The binder covered a mostly helical surface of a bacterial polymerase beta nucleotidyltransferase domain-containing protein, with exposed aromatic side chains in the middle, a strand edge at one end and a short loop at the other.

Target sequence: MIDIINRTLADFPEVRFCTLFGSAAQGRLTAHSDIDIAVAAQRKLTPEYKVRLSHTLSSALKREVDLVDLQEVSGLILEQALCKAVIVKNDDHELYARLLKRLWYNQSDMMPYVKQILEQRSSNWLQ

The starting design was a 75-residue minibinder: SPLPGETPEQRERREALLERARLLFEEALEKTERLQESILKASGGKFTQADHEKFISKSQQWFSEARRVRREALQ

Predicted starting complex, target first:
């Protein structure tokens, strides 16, 4: 499964980070379960890019794919897709760190301070 | 700002706990950054699944403490 996803991602070079989460990551995948895949690029993916990626992954895996853009999600979905997940691709450790920082700020109810903290650092991916 | 019916002593305690929670959050961020750097140095720039699981486990412990203290302040 992981090898198939990585071969598919070779045609989608903007995707620098990818996880497998949900039932597939927990070893509970059934014959008809959707495969939960999370991806991240430097910026949010366009809807057209997501449709093409989801379709290509679904075709390669011969299963329905629920595709999540990690730049678009927060809360429980972000936690599941980052923390309770299997790393498929991690080609950008700074992107990985920024996604995790956003998760921790969100979970700690510290979002009011996030803009100030990030303005004092070189990271600028949070608004 | 003071809460309705809050005594000066209750306000002082609440504000001290909120400040402690903020400091714990900042410390957790710093520790998380240092842990990631340490893992990358030890692994020659490769971050394995085992490294990811260790990183998440430690980070969750540190941030959970900050959340617990903040929750106490807001009781």
């Amino acid at each position: 499964m992981i090898d198939i996803i990585n071969r598919t991602l070779a045609d989608f070079p903007e995707v620098r980070f990818c996880t497998l989460f949900g039932s597939a990551a927990q070893g509970r995948l059934t014959a008809h379960s959707d495969i939960d895949i999370a991806v991240a690029a430097q910026r949010k993916l366009t809807p057209e890019y997501k449709v093409r990626l989801s379709h290509t992954l679904s075709s390669a895996l011969k299963r329905e794919v629920d595709l999540v853009d990690l730049q678009e999600v927060s809360g429980l979905i972000l936690e599941q897709a980052l923390c309770k997940a299997v790393i498929v691709k991690n080609d950008d450790h700074e992107l990985y760190a920024r996604l995790l920082k956003r998760l921790w700020y969100n979970q700690s109810d510290m979002m009011p301070y996030v803009k100030q903290i990030l303005e004092q650092r070189s990271s600028n991916w949070l608004q | 700002s003071p809460l309705p019916g809050e005594t000066p002593e209750q306000r002082e305690r609440r504000e001290a706990l909120l400040e402690r929670a903020r400091l714990l959050f900042e410390e957790a961020l710093e520790k998380t950054e240092r842990l990631q750097e340490s893992i990358l140095k030890a692994s020659g720039g490769k971050f394995t699944q085992a490294d990811h699981e260790k990183f998440i486990s430690k980070s969750q412990q540190w941030f959970s403490e900050a959340r617990r203290v903040r929750r106490e302040a807001l009781q």

The structures and every gain or loss in binding were computed predictions, unchecked by experiment.

The binder lay across this surface with two helices. Its Q49 and H52 hydrogen-bonded to target backbone around the strand, its I56, S59, Q60 and F63 gathered around target W104, and its F25 and R70 met the region around target D109. Below, positions up to 75 are the binder's and all higher numbers are the target's. Each variant was made from the incumbent, the best design so far, and compared with it.

R22K/F25H/L40F/I56K ranked far lower than the start. F25 had rested against target Y105, S108 and M110, and I56 against C83, L100 and W104. Making both more polar, with a charge in the second patch, plausibly spoiled hydrophobic packing, though the variant could not be placed reliably.

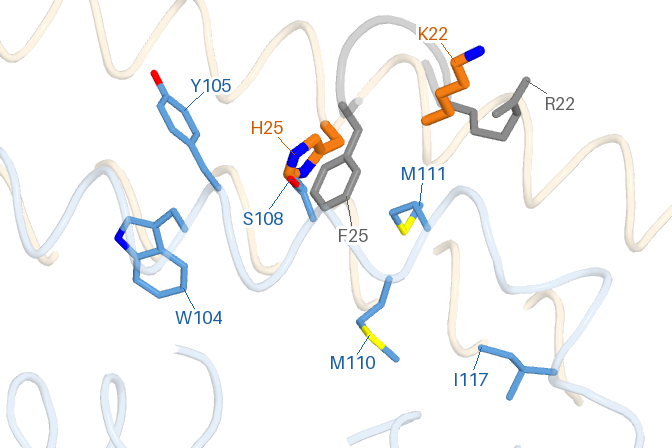
F25H and R22K near target Y105, S108 and M110, with old side chains gray, new ones orange and target residues blue. Throughout, dashed lines are the polar contacts of just the one model drawn; the text follows the consensus of the predictions, so the two can differ.

F25L/G45Q/H52M/R67T was less likely to bind, by the model, and its position was uncertain. H52 had hydrogen-bonded to the target's L82 backbone and to Y96. Methionine cannot reproduce that arrangement, although shrinking F25 and R67 may also have mattered.

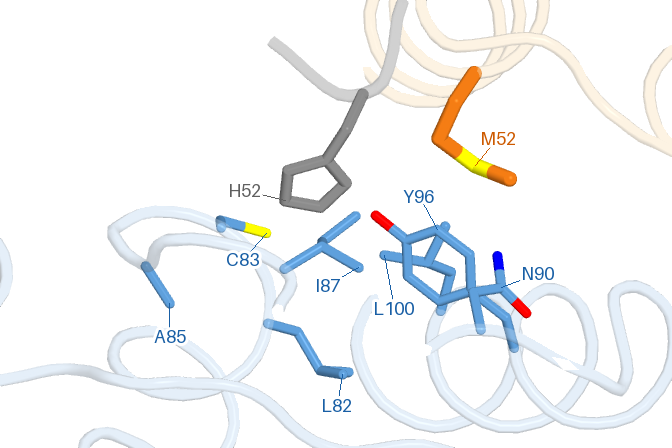
H52M beside target L82, I87 and Y96.

R11Q/E33L ranked lower. R11 had no lasting contact, whereas E33 had formed salt bridges with target K101 and R121. Their loss was a possible cause, but there was no dependable structure to check.

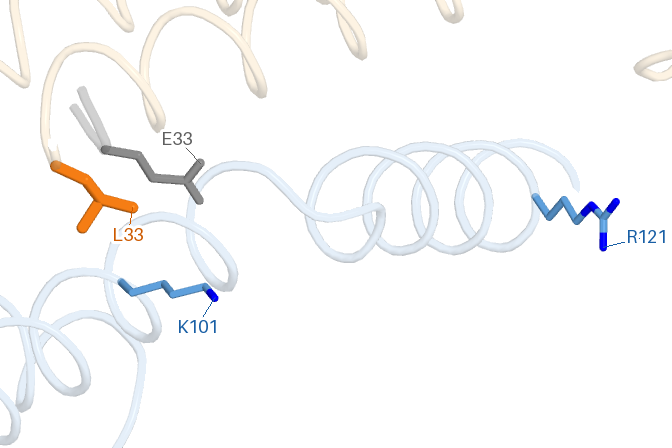
E33L with target K101 and R121.

With R22L/L29I/E33Q/L40F, the ranking fell. The replacements neutralized E33 and reshaped the leucines lying against target Y105 and H93. No clear binding mode emerged to separate these effects.

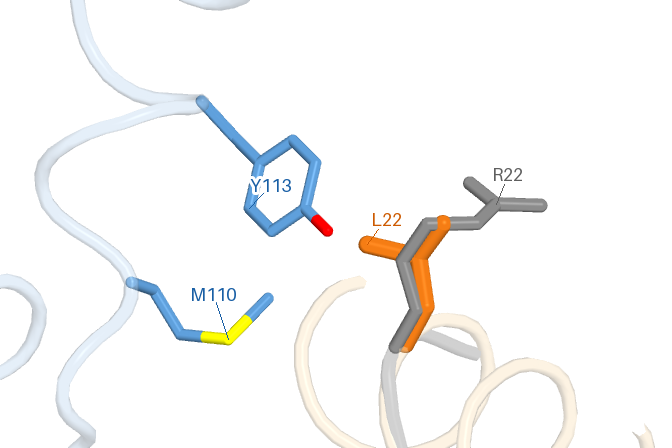
R22L near target M110 and Y113, with the variant laid onto the earlier pose.

G45L/H52V came out lower, without a trustworthy placement. Valine lacks histidine's hydrogen-bonding groups, and leucine may have strained a loop where glycine had only grazed target H93.

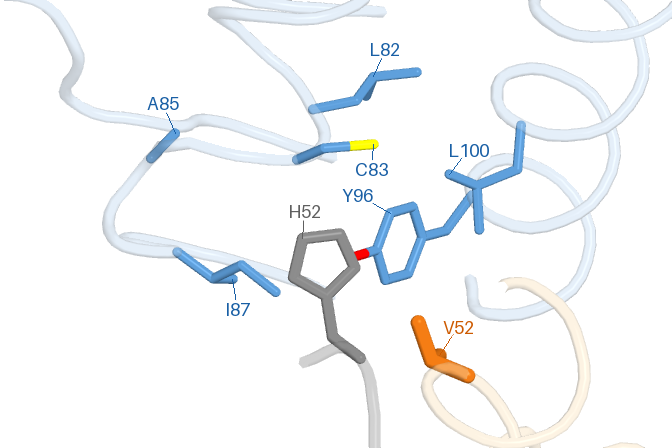
H52V among target L82, I87 and Y96.

T32S/E33L ranked higher and became the incumbent. T32 had only brushed target W104, while the smaller serine settled against it. F55 also reached that ring, as Q60 left it. L33 gave up the salt bridges and just skimmed target A97, so those bridges were evidently dispensable here. Since E33L had ranked lower alongside R11Q, its partner replacement seemed to matter, perhaps because removing threonine's methyl group made room for W104.

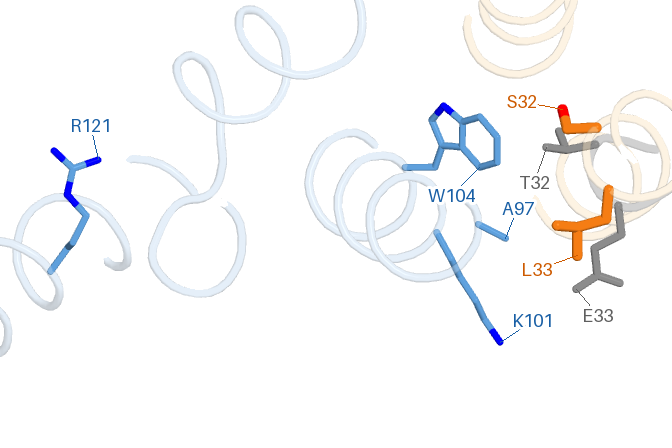
E33L and T32S with target A97, K101, W104 and R121.

Q49W/F55I/I56L/F63K made binding far less likely, by the model, and left the pose unresolved. Q49 had hydrogen-bonded to the backbone of target A85 and I87, a job suited to a slender amide. The other replacements disturbed the hydrophobic face, notably by putting a charge where F63 had met target W104.

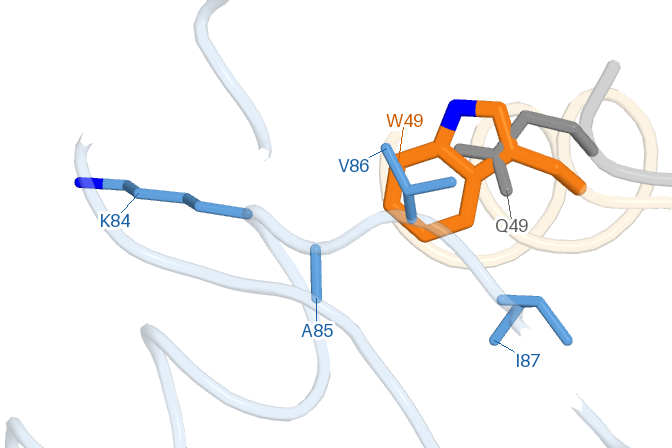
Q49W by target A85, V86 and I87, with the variant laid onto the earlier pose.

L33F/Q36R/H52F/R70K ranked far below the incumbent. Q36, H52 and R70 had bonded to target backbone at H93, L82 and S108, respectively. Such bonds demand precise geometry and were probably disrupted, though no reliable complex showed it.

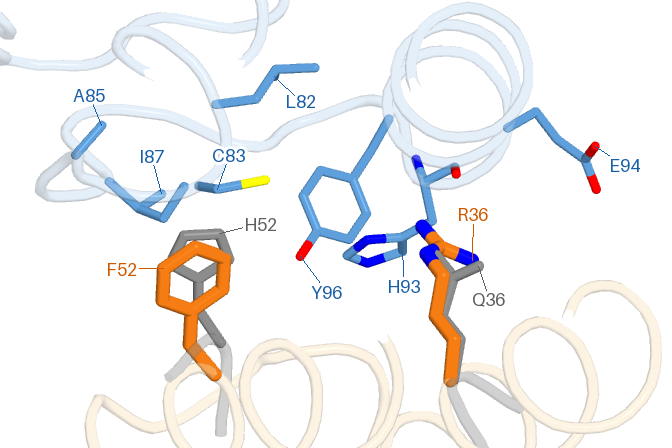
H52F and Q36R near target L82, H93 and Y96, superimposed on the earlier pose.

For Q36F/Q60Y, the model judged binding far less likely and found no convincing placement. Q36 had touched target Y96 as well as bonding to H93, and Q60 had lain just within reach of E79 and C83. Either new ring might have crowded the interface.

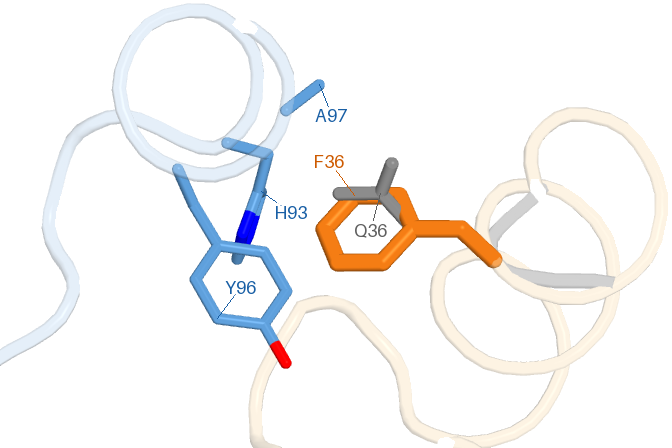
Q36F with target H93, Y96 and A97, superimposed on the earlier pose.

R11Q/Q36L/S57A/S59A ranked far higher, and all four replacements were carried forward. L36 stayed against target Y96 without the bond to H93, and the G45 backbone also lost its bond to H93. A59 remained on W104, and L33 gained contact with K101. Nonpolar side chains probably suited the target's aromatic rings better, and alanine favors a helix more than serine does. Positions 11 and 57 made no lasting contact, and no replacement could be credited alone.

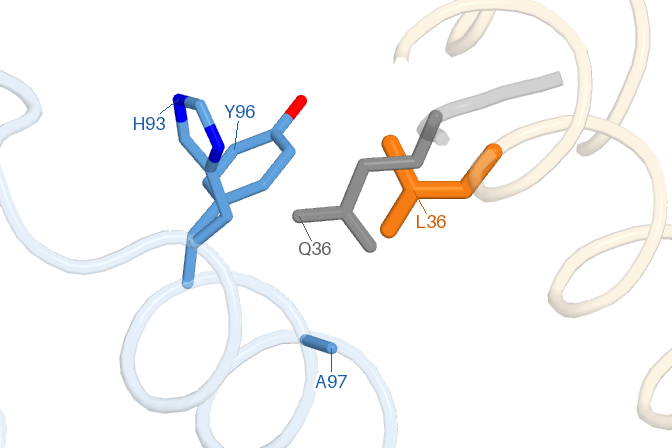
Q36L beside target H93, Y96 and A97.

F55L/Q61E/W62F/A66S was more likely to bind, by the model, and took over as incumbent. L55 kept target Y96 and W104 but let go of L100, as did I56, while L33 reached W104. The other three positions stayed off the target. A better fit around W104 was possible, but the contacts did not clearly explain the gain.

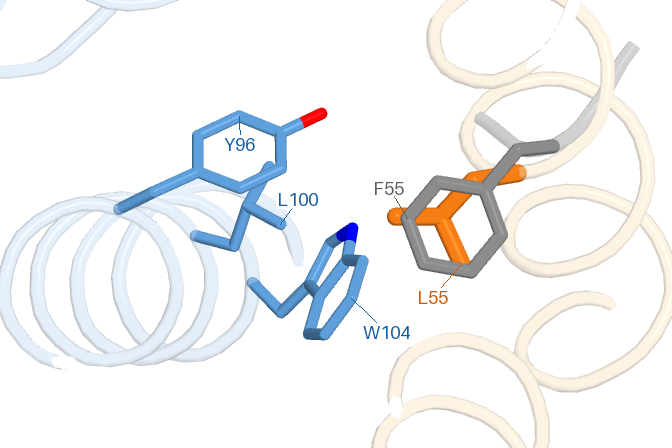
F55L with target Y96, L100 and W104.

R22W/L36F/R67I/L74F ranked about level and was not kept. W22 reached target Y105, Y113 and I117, F36 added H93, I67 leaned on S108, and F74 stayed clear. Meanwhile F47 lost target I87 and L55 lost Y96, so gains and losses may have cancelled. Phenylalanine at 36 was tolerable in this company, which cautioned against blaming it alone for Q36F/Q60Y.

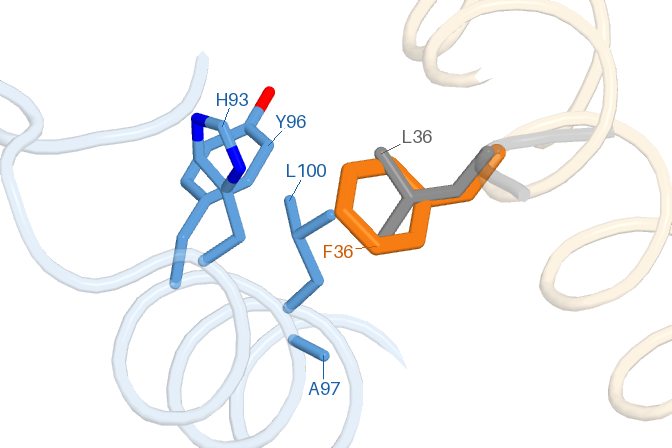
L36F near target H93, Y96 and A97.

L40R/R70Y lowered the ranking. R40 still lay against target H93, but Y70 traded arginine's salt bridge and backbone bond at D109 for contacts along M111 to V114, including a bond to the Y113 backbone. The binder shifted, separating F25 from target W104 and M110, and L29 from Y105. The new peripheral contacts apparently did not repay those losses.

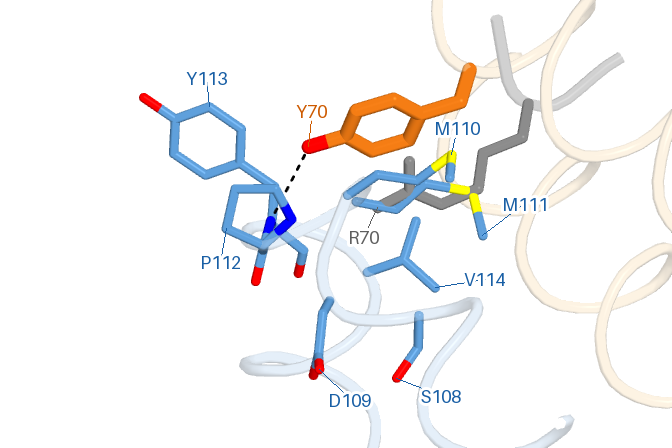
R70Y along the target stretch from S108 to V114.

A21D/L29F was far less likely to bind, by the model. D21 gained a hydrogen bond to target Y113, while F29 kept K101 and W104 but lost Y105. R70 also lost its salt bridge to D109, suggesting that the added charge or bulk unsettled that end of the interface.

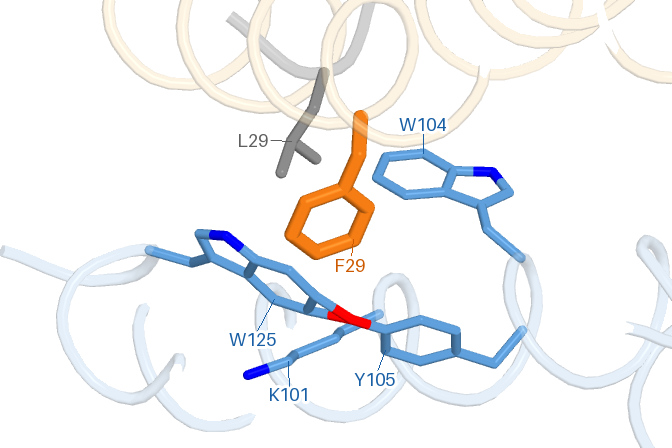
L29F with target K101, W104 and Y105.

L18F/E26R/I56T/R67V placed lower. F18 found target M110, T56 stayed on C83, and neither R26 nor V67 held a contact. In the shifted pose, F25 lost M110 and R70 lost its pairing with D109, which may have outweighed the new contact.

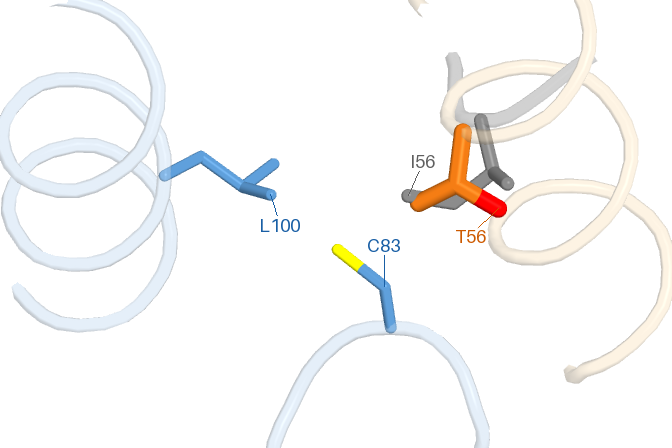
I56T beside target C83 and L100.

R22F/H52E dropped far down the ranking. Neither new side chain engaged the target, so histidine's hydrogen bonds and its fit against I87 and Y96 were gone. Charged glutamate cannot donate a hydrogen bond to a backbone carbonyl, a likely handicap here. The binder also moved, drawing L55 off target Y96.

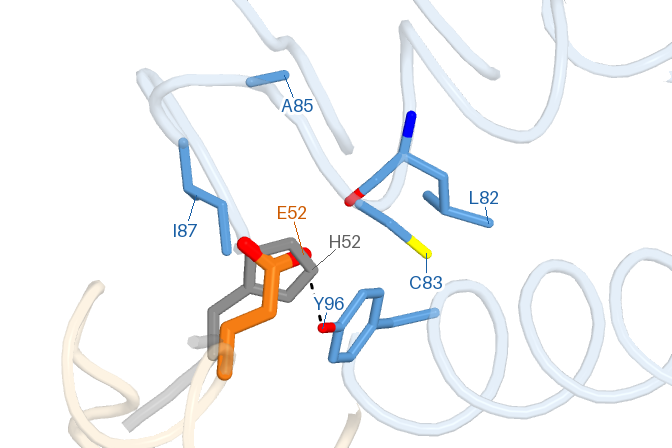
H52E with target L82, I87 and Y96.

With E26D/L33V/L36T/F63S, binding became far less likely, by the model. As the pose shifted, V33 met target K101 instead of W104, T36 left Y96 while touching A97 and L100, and S63 lost W104. Position 26 remained off the target. The shorter side chains probably left both aromatic rings poorly covered.

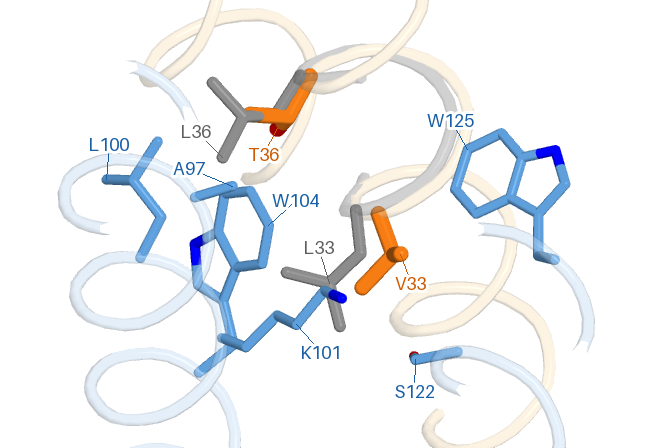
L36T and L33V near target A97, L100, K101 and W104, with the old binder laid onto the new pose.

Q49F/R70Q ranked far lower. F49 still touched target V86 but could not bond to the strand backbone, and Q70 lost D109, only grazing M110. With no other contact changes evident, the likeliest cause was the loss of polar anchoring at one or both ends.

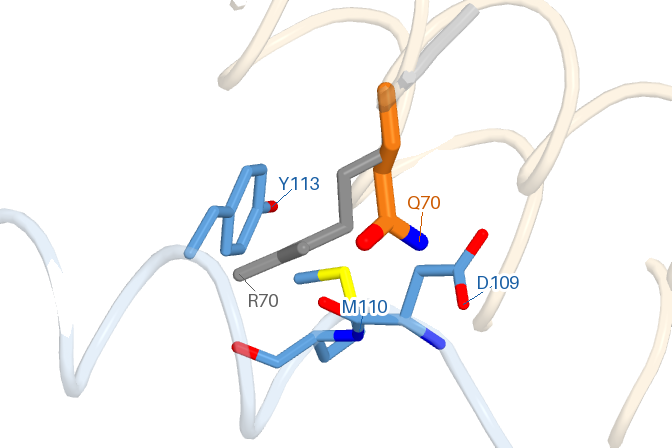
R70Q near target D109 and M110, with the old binder laid onto the new pose.

F25M/L36Y/L40Y/A59S fell far below the incumbent in rank. Y36 bonded to the target's H93 backbone, S59 bonded to W104, and Y40 stayed on H93. However, M25 lost W104, Y105 and M110, touching only S108 and V114. F47 also lost I87, and L55 exchanged Y96 for L100. Extra hydrogen bonds seemingly could not make up for poorer hydrophobic packing.

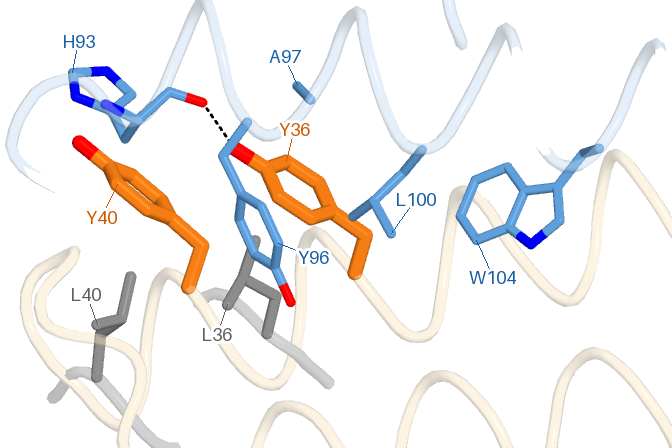
L36Y and L40Y with target H93, Y96, A97 and L100.

The best design overall was the incumbent carrying R11Q/T32S/E33L/Q36L/F55L/S57A/S59A/Q61E/W62F/A66S. It ranked far higher than the start, and its interface was predicted with confidence.

Final sequence: SPLPGETPEQQERREALLERARLLFEEALEKSLRLLESILKASGGKFTQADHEKLIAKAQEFFSESRRVRREALQ

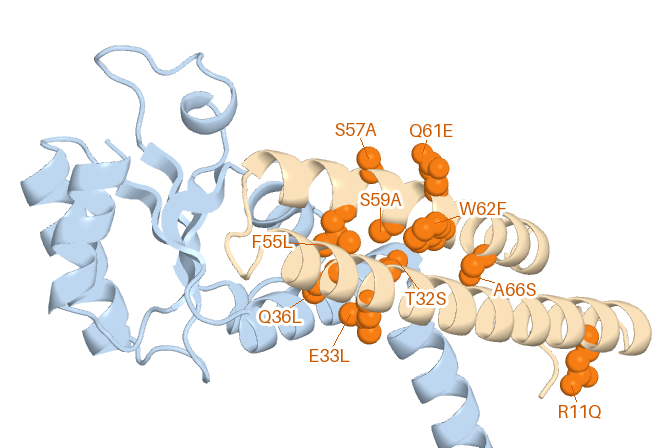
The whole final complex, with the target pale blue, the binder pale orange and side chains that differ from the start as orange spheres.

Because replacements always came in groups, the preferences at single positions remained inferences. In the center, the predictions favored a close, mostly nonpolar cover for target W104, with small side chains at binder positions 32 and 59, leucines at 29, 33 and 55, and phenylalanine at 63. Around it they favored F25 against target Y105 and M110, L36 and F47 against Y96, L40 against H93, and I56 against C83.

At the ends, the predictions favored specific polar partners: the Q49 amide for the target's strand backbone, the H52 ring for the L82 backbone and Y96, and the R70 guanidinium for D109. Every variant that replaced one of those three, or F25, L29, L40, I56 or F63, ranked lower. The changes to avoid, by these predictions, were putting charge into the hydrophobic center, shrinking F25 or F63, and gaining peripheral contacts at the expense of the polar anchors.